The target was proteasome assembly chaperone 4 from Eurotiomycetidae.

Target sequence: MALLKPTELSFPLPKLSHVNLHIHLTCLATSTLIFLTTTSIGDSNVARPMGSFVYAMPDNSNEKSTICSTLYSSPTSIDYATRTARILARRMSIPVYVGCSADFSGMMVEEETEGLTKVVNTIMAEWEKQRQS

Starting antibody Fv, with heavy (HC) and light (LC) chains each numbered sequentially: VH: DVQLQESGPSLVKPSQTLSLTCSVTGDSVSSKGWSWIRKFPGNRLEYMGFVAFNGYKYYNPSLKSRISITRDTSKNQYYLDLNSVTTEDTATYYCANKNLDYWGQGTLVTVSA VL: DIVLTQSPATLSVTPGNSVSLSCRASQSVEVLLHWYQQKSHESPRLLIKYTTERFSGIPSRFSGSGSGTDFTLSINSVETEDFGMYFCQQDFSYLYTFGGGTKLEIK

Predicted structure:
């Protein structure tokens, strides 16, 4: 049985401060498990649907690609989950699972991109910190 | 804090193997991924490759027949071996973590007869 | 190879003025574009990660913008300690590549 010790991280989106992004990060021995969701002020008790769940791993035969598989899909989160999973799998050089119920529909491209850079930066910093020292 | 320090010869003759060491302090060499980068005269930077924490290796295709990156957990070091060097391999060599957040000081290696 | 083209090659500025440095990629690198400073006889120093994320300890006068193929490093109110070389770098591919650099020098 794998030992699961999730780390919870949260921040307001850079240009949508009424929306908080929540990250649950679990560093496993040979993979990483990530869950992303958003909350809005005044919305704390609403049950969230599963969203999307994707698997990505680096394609060691092709330096510019990843192998990505969709396990569950929602139109509002699948693109974000897939992009996040692909980036993290290459940067960590291991398989990554990303579950995402975050809803970025209606956001400007700039807002979505800044959210993505913050998510990736936050996860990578914590993942590197949790690697043995 | 993690610290990286390159060491090795400053002068290597053509056709020999260039061997460099990166000493890692403040973290285990096996817990992270590690890179080698070089800077040629004229300020051109070239990525050479990495070893990931799980042992996976990636090498720049232009170097793939000549390069080897290895680790030694007991010494907490990782290494660059570059075979069959020419004067074109004269550069400052840097070690860094895999994603290049932090770099060593660099060591100049001159390849000359 | 993903080619990064930096412009201008040299930028002369009076301290106190603001500047922008350009990096253009030969194909989309999404947000995986990073900026480094290198002063004489020093190793590269990470300034901006993921196009816009300022690295720890980097002064707020440094900022990054762009996406895809066109990226900009901005320095508001340049200080004398900012002179040196600036490089962009992408890691969209495992074959990381660097721009040719912009030399920031005192006017």
């Amino acid at each position: 049985m794998a030992l699961l010790k999730p780390t919870e991280l949260s921040f307001p989106l850079p240009k949508l401060s009424h929306v908080n992004l929540h990250i649950h990060l679990t560093c496993l021995a040979t993979s990483t498990l990530i869950f992303l969701t958003t909350t809005s002020i005044g919305d704390s008790n609403v049950a969230r649907p599963m969203g999307s769940f994707v698997y990505a791993m680096p394609d060691n035969s092709n330096e510019k690609s990843t192998i990505c598989s969709t396990l569950y899909s929602s139109p509002t989160s699948i693109d974000y989950a897939t992009r996040t999973a692909r980036i993290l799998a290459r940067r960590m050089s291991i398989p990554v699972y990303v579950g995402c119920s975050a809803d970025f529909s209606g956001m400007m491209v700039e807002e979505e991109t800044e959210g993505l850079t913050k998510v990736v930066n936050t996860i990578m910093a914590e993942w590197e910190k949790q690697r043995q020292s | 804090d993690v610290q990286l320090q390159e060491s090795g010869p400053s002068l290597v003759k053509p056709s020999q193997t260039l061997s460099l060491t990166c000493s890692v302090t403040g973290d285990s060499v096996s817990s992270k991924g590690w890179s080698w980068i070089r800077k040629f005269p004229g300020n051109r930077l070239e990525y050479m490759g990495f070893v990931a924490f799980n042992g996976y290796k990636y090498y720049n295709p232009s170097l793939k027949s000549r390069i080897s990156i290895t680790r030694d957990t007991s010494k907490n070091q990782y290494y660059l071996d570059l075979n069959s060097v020419t004067t074109e391999d004269t550069a400052t060599y840097y070690c860094a973590n895999k994603n290049l957040d932090y770099w060593g000081q660099g060591t100049l290696v001159t390849v000359s007869a | 190879d993903i080619v990064l083209t930096q412009s201008p090659a040299t930028l002369s500025v009076t301290p106190g003025n603001s500047v922008s440095l350009s990096c253009r990629a030969s194909q989309s690198v999404e947000v995986l574009l990073h900026w480094y400073q290198q002063k004489s006889h020093e190793s590269p120093r990470l300034l901006i990660k993921y196009t816009t994320e300022r690295f720890s300890g980097i002064p707020s006068r440094f900022s990054g913008s762009g996406s895809g193929t066109d990226f900009t490093l901005s320095i508001n109110s340049v200080e004398t300690e900012d002179f040196g070389m600036y490089f962009c770098q992408q890691d969209f591919s495992y074959l990381y590549t660097f721009g040719g650099g912009t030399k920031l020098e005192i006017k």

All structures and outcomes were computed from models of the complex rather than measured.

When HC G26N and LC K49Y were introduced, the predicted complex was far weaker than with the starting design, the initial reference. HC G26 had made no stable contact, and framework residue LC K49 had lain near the like-charged target R91. Removing that charge might have seemed helpful, but the variant could not be placed reliably, leaving the loss unexplained.

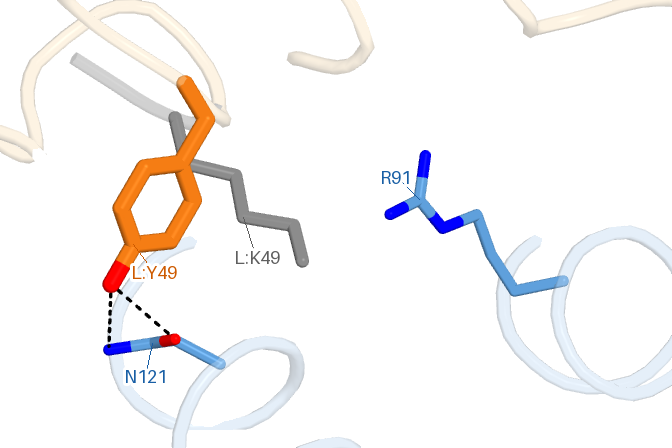
LC K49Y near target R91 and N121, with the old side chain gray, the new one orange and target residues blue. Each close-up shows one of several predicted models, with close polar atoms joined by dashes; some don't hold up in repeat predictions, and the text doesn't count them.

The variant with HC D27T, HC Y56T, LC E30W and LC Y94V lost much predicted strength against the reference. HC D27 had only grazed the target, but HC Y56 had rested against target N60, LC E30 had paired with target R86, and LC Y94 had engaged target E63 and R90. No reliable binding mode emerged, and no single change could be blamed.

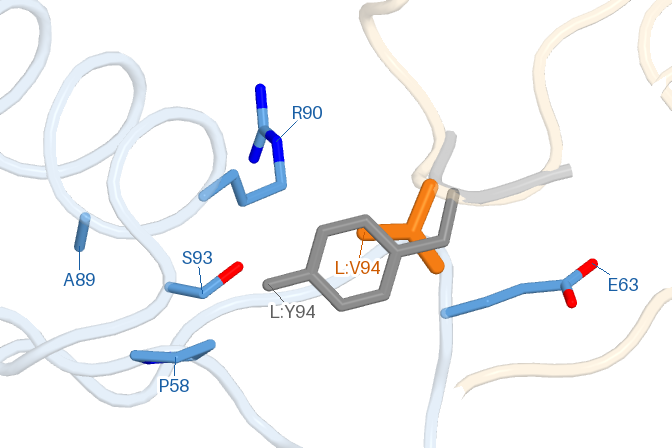
LC Y94V, laid onto the earlier pose, with target P58, E63, A89, R90 and S93.

With LC T52L and LC S93D in place, the binder was predicted to outbind the reference, and it became the new one. In CDR-L2, leucine traded a hydrogen bond to target T117 for packing along T113, E114 and T117. In CDR-L3, the aspartate largely gave up the serine's contact with target K64. Broader coverage of the helix plausibly helped, although the changes were not separated.

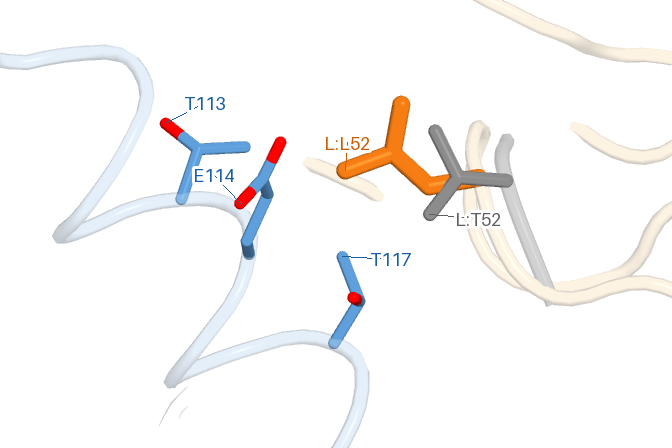
LC T52L with target T113, E114 and T117.

With HC S31R and LC F92Y, the modelled association improved, and both were carried forward. In CDR-H1, a hydrogen bond to the backbone of target Q132 replaced one to R131. LC Y92 kept its backbone bond to target R90 and also lay against and hydrogen-bonded to target R86, an arginine well suited to an aromatic ring bearing a hydroxyl.

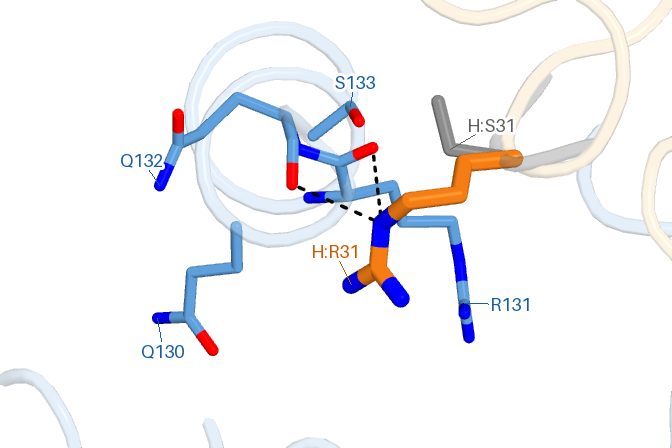
HC S31R with target Q130, R131, Q132 and S133.

When LC E53D and LC Y94E were introduced, the predicted complex was weaker. The shorter LC D53 hydrogen-bonded to target N121 but no longer lay across T117 and N121. LC E94 lost the tyrosine's packing and hydrogen bond with target R90 and found no lasting partner, so a nearby acid did not guarantee a salt bridge.

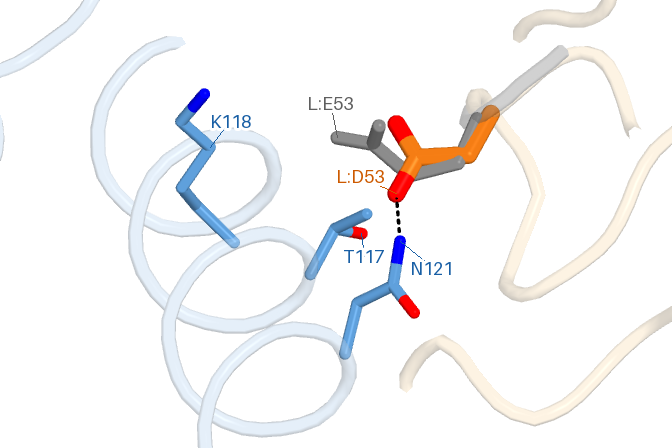
LC E53D with target T117, K118 and N121.

The variant with HC S28G, HC N99H, LC D91N and LC Y94R lost predicted strength and adopted a different pose. The HC positions made little contact before or after. LC N91 lost the salt bridge to target R91 and bonded through its backbone to target R83, while LC R94 left target R90 for E112 and the backbone of F104, S105 and M107. Making CDR-L3 more positive probably disfavored its original place among arginines.

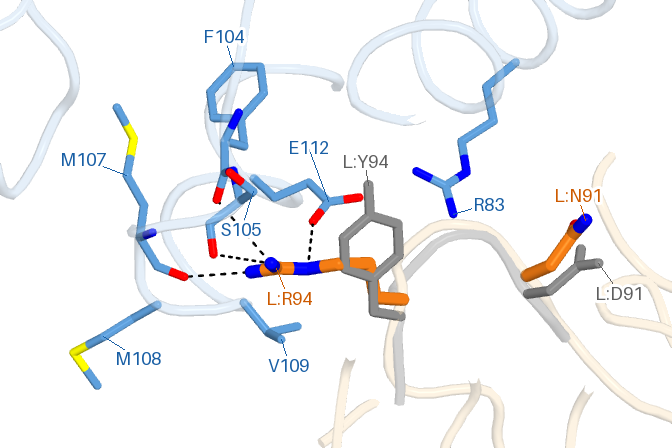
LC Y94R and LC D91N, the old binder laid onto the new pose, with target R83, F104, S105, M107, M108, V109 and E112.

With LC E30D and LC D91E in place, the binder was predicted to fall far short of the reference. Both acids kept their salt bridges, to target R83 and R91 respectively. However, LC D30 lost its packing against target R83 and I87, LC L32 left target R91, and LC L52 left target T113. Conserving charge evidently did not conserve the fit.

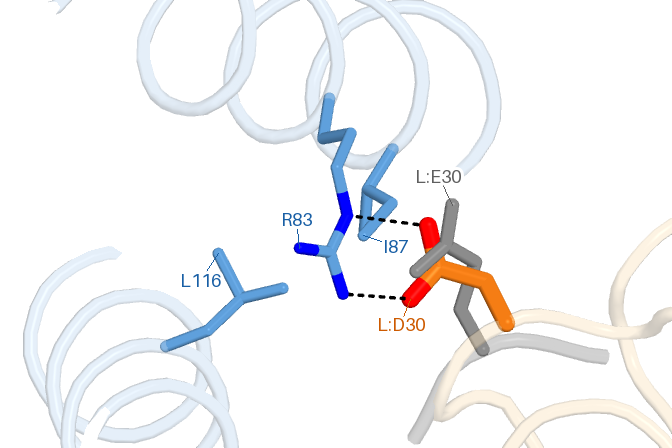
LC E30D with target R83, I87 and L116.

With HC K32R, HC K98Q, LC E30D and LC Y94D, the modelled association improved, and this variant became the reference. HC R32 added a salt bridge to target E128. The neutral HC Q98 bonded to target S93 instead of the R91 backbone, and its CDR-H3 neighbor HC N99 engaged target R90 and R91. LC D94 replaced aromatic packing with a salt bridge to target R90, while LC D30 retained the bridge to target R83. Better charge matching was a likely cause. The presence of LC E30D here also cast suspicion on LC D91E in the previous round.

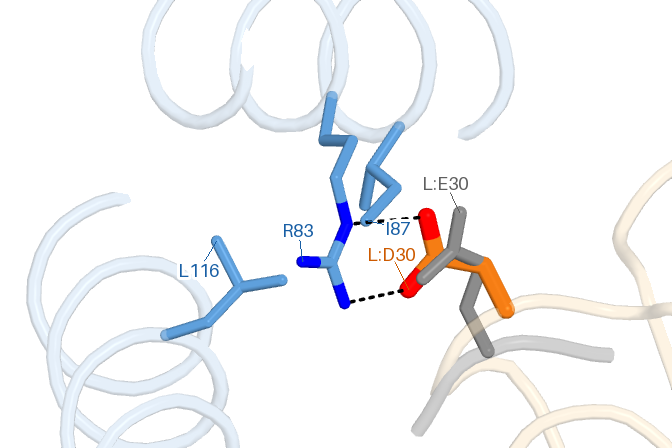
LC E30D with target R83, I87 and L116.

When LC D30E and LC D94Y were introduced, the predicted complex was weaker. LC E30 paired with target R86 instead of R83. LC Y94 touched target P58, R90 and S93 but could not form a salt bridge, and HC N99 lost its bond to target R90. This double reversion supported the two aspartates as a pair without ranking them.

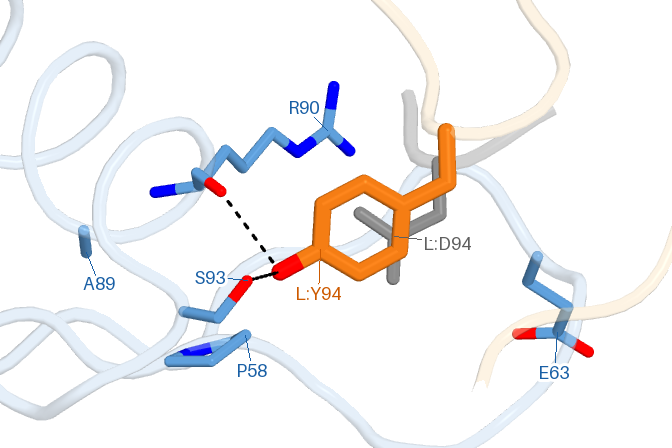
LC D94Y with target P58, E63, A89, R90 and S93.

The variant with HC Y56E and LC D91Y lost a great deal of predicted strength. In CDR-H2, glutamate scarcely reached target N60, where the ring had rested. LC Y91 still lay against target R90 but forfeited the aspartate's salt bridges to R90 and R91, probably leaving these adjacent positive charges poorly compensated.

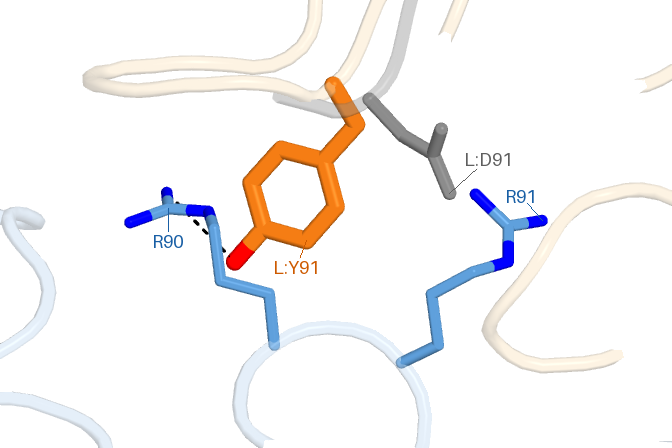
LC D91Y with target R90 and R91.

With HC Y56R and LC L95N in place, the binder was predicted to roughly match the reference, which was retained. HC R56 exchanged packing against target N60 for contact with P58 and hydrogen bonds to N60 and S93. LC position 95 made no stable contact in either form. The new bonds may have been offset by the loss of a salt bridge between LC D93 and target R86.

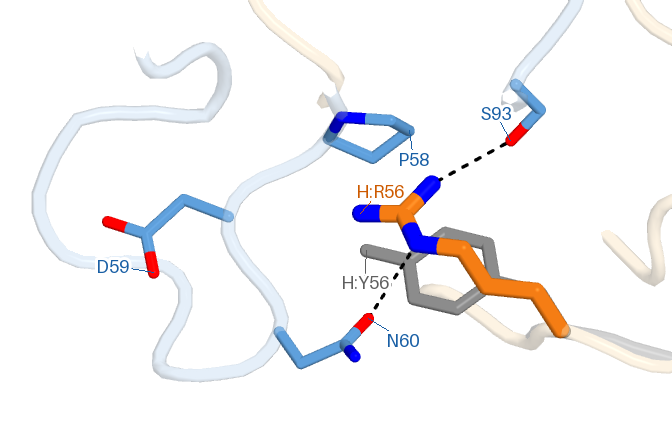
HC Y56R with target P58, D59, N60 and S93.

With HC Y58H and LC Y96K, the modelled association deteriorated. Neither residue at HC position 58 engaged the target steadily. LC Y96 had lain against and hydrogen-bonded to target R90, whereas the lysine, possibly repelled, did neither. HC N99 and LC D91 also lost hydrogen bonds to that arginine.

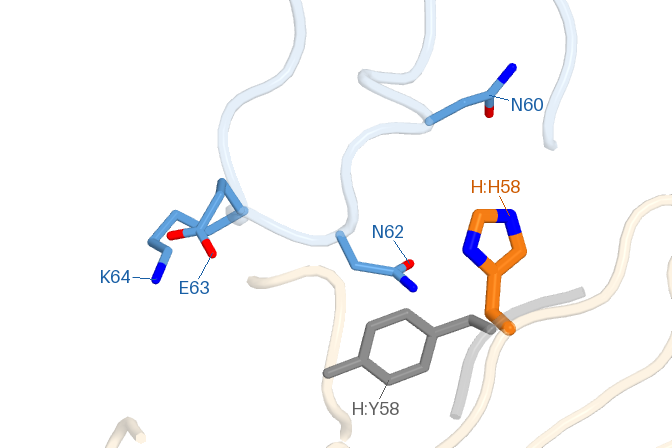
HC Y58H with target N60, N62, E63 and K64.

When LC L32F and LC Y92K were introduced, the predicted complex was far weaker and had no dependable pose. In CDR-L1, LC L32 had fitted against target I87 and R91, and LC Y92 had held target R86. Either crowding by phenylalanine or repulsion of lysine could have been responsible.

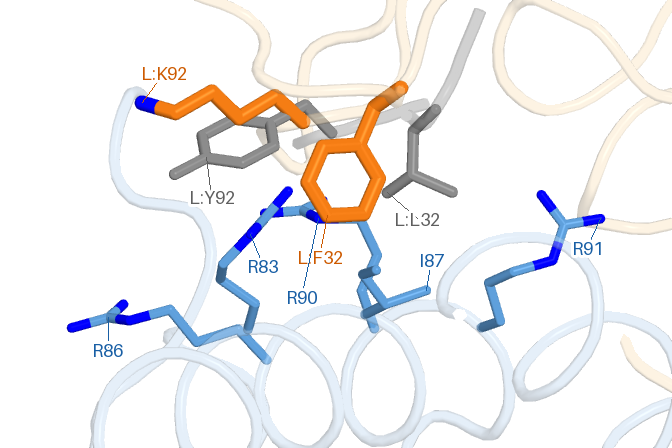
LC Y92K and LC L32F with target R83, R86, I87, R90 and R91.

The variant with LC Y50F and LC D91E lost much of the reference's predicted strength. LC F50 preserved the packing against target R91, T117, V120 and N121 but lacked the hydroxyl that had bonded to R91. LC E91 bridged to target R91 but no longer to R90, and HC N99 lost its hydrogen bonds to both. An extra methylene at LC position 91 had again accompanied a large loss, suggesting that length mattered there.

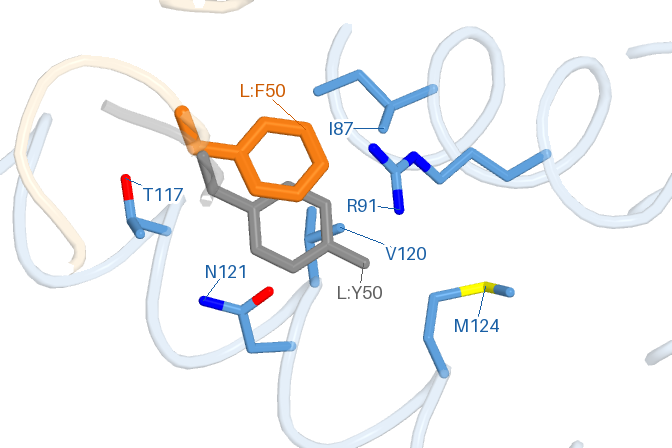
LC Y50F with target I87, R91, T117, V120, N121 and M124.

With HC D27Q, HC Y58P, LC L32F and LC D93E in place, the binder was predicted to underperform the reference severely. The HC positions had made little or no contact, whereas LC L32 had met target I87 and R91 and LC D93 had paired with target R86. No credible pose was found. The recurrence of LC L32F hinted at a size limit, although proline might also have distorted CDR-H2.

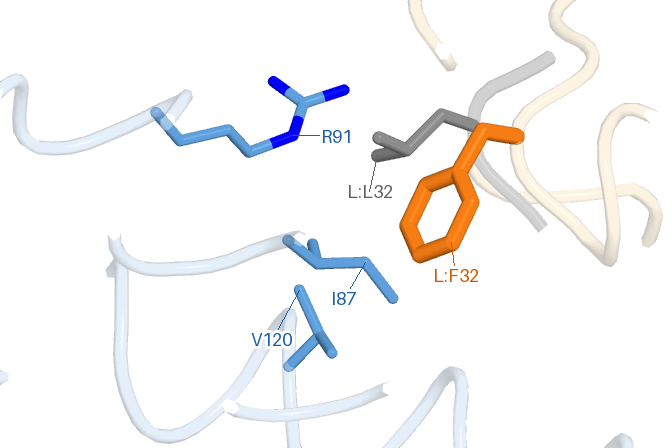
LC L32F with target I87, R91 and V120.

With HC Q98T and LC D30Y, the modelled association deteriorated sharply, and the binder could not be positioned with confidence. Threonine may have been too short to keep the glutamine's bond to target S93, and tyrosine could not replace the salt bridge to target R83. As with tryptophan earlier, an aromatic residue at LC position 30 coincided with loss of the pose.

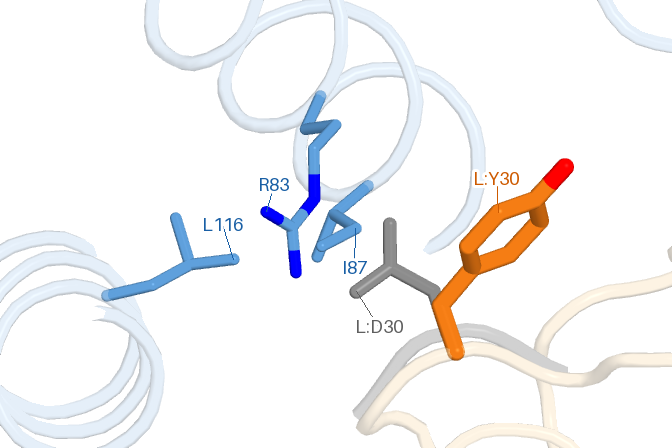
LC D30Y, laid onto the earlier pose, with target R83, I87 and L116.

When HC Q98Y and HC D101Q were introduced, the predicted complex was far weaker, again without a settled pose. HC Q98 had bonded to target S93, while HC D101 had only brushed target R91. Added bulk in CDR-H3 or the loss of an acid near that arginine could have contributed.

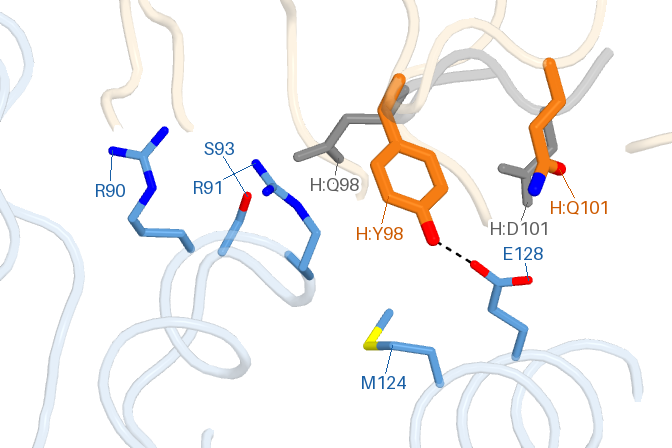
HC Q98Y and HC D101Q with target R90, R91, S93, M124 and E128.

The best design was therefore that of the eighth round, which was predicted to bind far better than the start. It carried HC S31R, K32R and K98Q together with LC E30D, T52L, F92Y, S93D and Y94D.

Final sequence: VH: DVQLQESGPSLVKPSQTLSLTCSVTGDSVSRRGWSWIRKFPGNRLEYMGFVAFNGYKYYNPSLKSRISITRDTSKNQYYLDLNSVTTEDTATYYCANQNLDYWGQGTLVTVSA VL: DIVLTQSPATLSVTPGNSVSLSCRASQSVDVLLHWYQQKSHESPRLLIKYTLERFSGIPSRFSGSGSGTDFTLSINSVETEDFGMYFCQQDYDDLYTFGGGTKLEIK

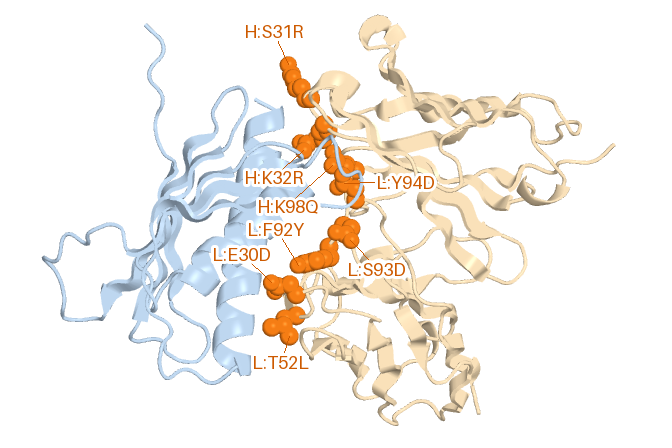
The final complex, with the target pale blue, the binder pale orange and side chains differing from the start as orange spheres.

Taken together, the predictions favored short acids facing the target's helical arginines: LC D30 at R83, LC D93 at R86, LC D94 at R90 and, most consistently, LC D91 at both R90 and R91. Tyrosines at LC positions 92, 96 and 50 added packing and hydrogen bonds to target R86, R90 and R91 respectively. Leucines suited LC position 32, against target I87, and LC position 52, along target T113, E114 and T117. On the HC side, the favored design placed R32 against target E128 and the neutral, polar Q98 and N99 near target S93, R90 and R91, while the unvaried HC F53 covered target I94, W127 and R131.

The predictions disfavored replacing LC D91, even with glutamate, introducing basic residues into CDR-L3, placing aromatic rings at LC positions 30 and 32, and exchanging HC Q98 for threonine or tyrosine. Because every round combined changes, these preferences remained inferences about individual positions.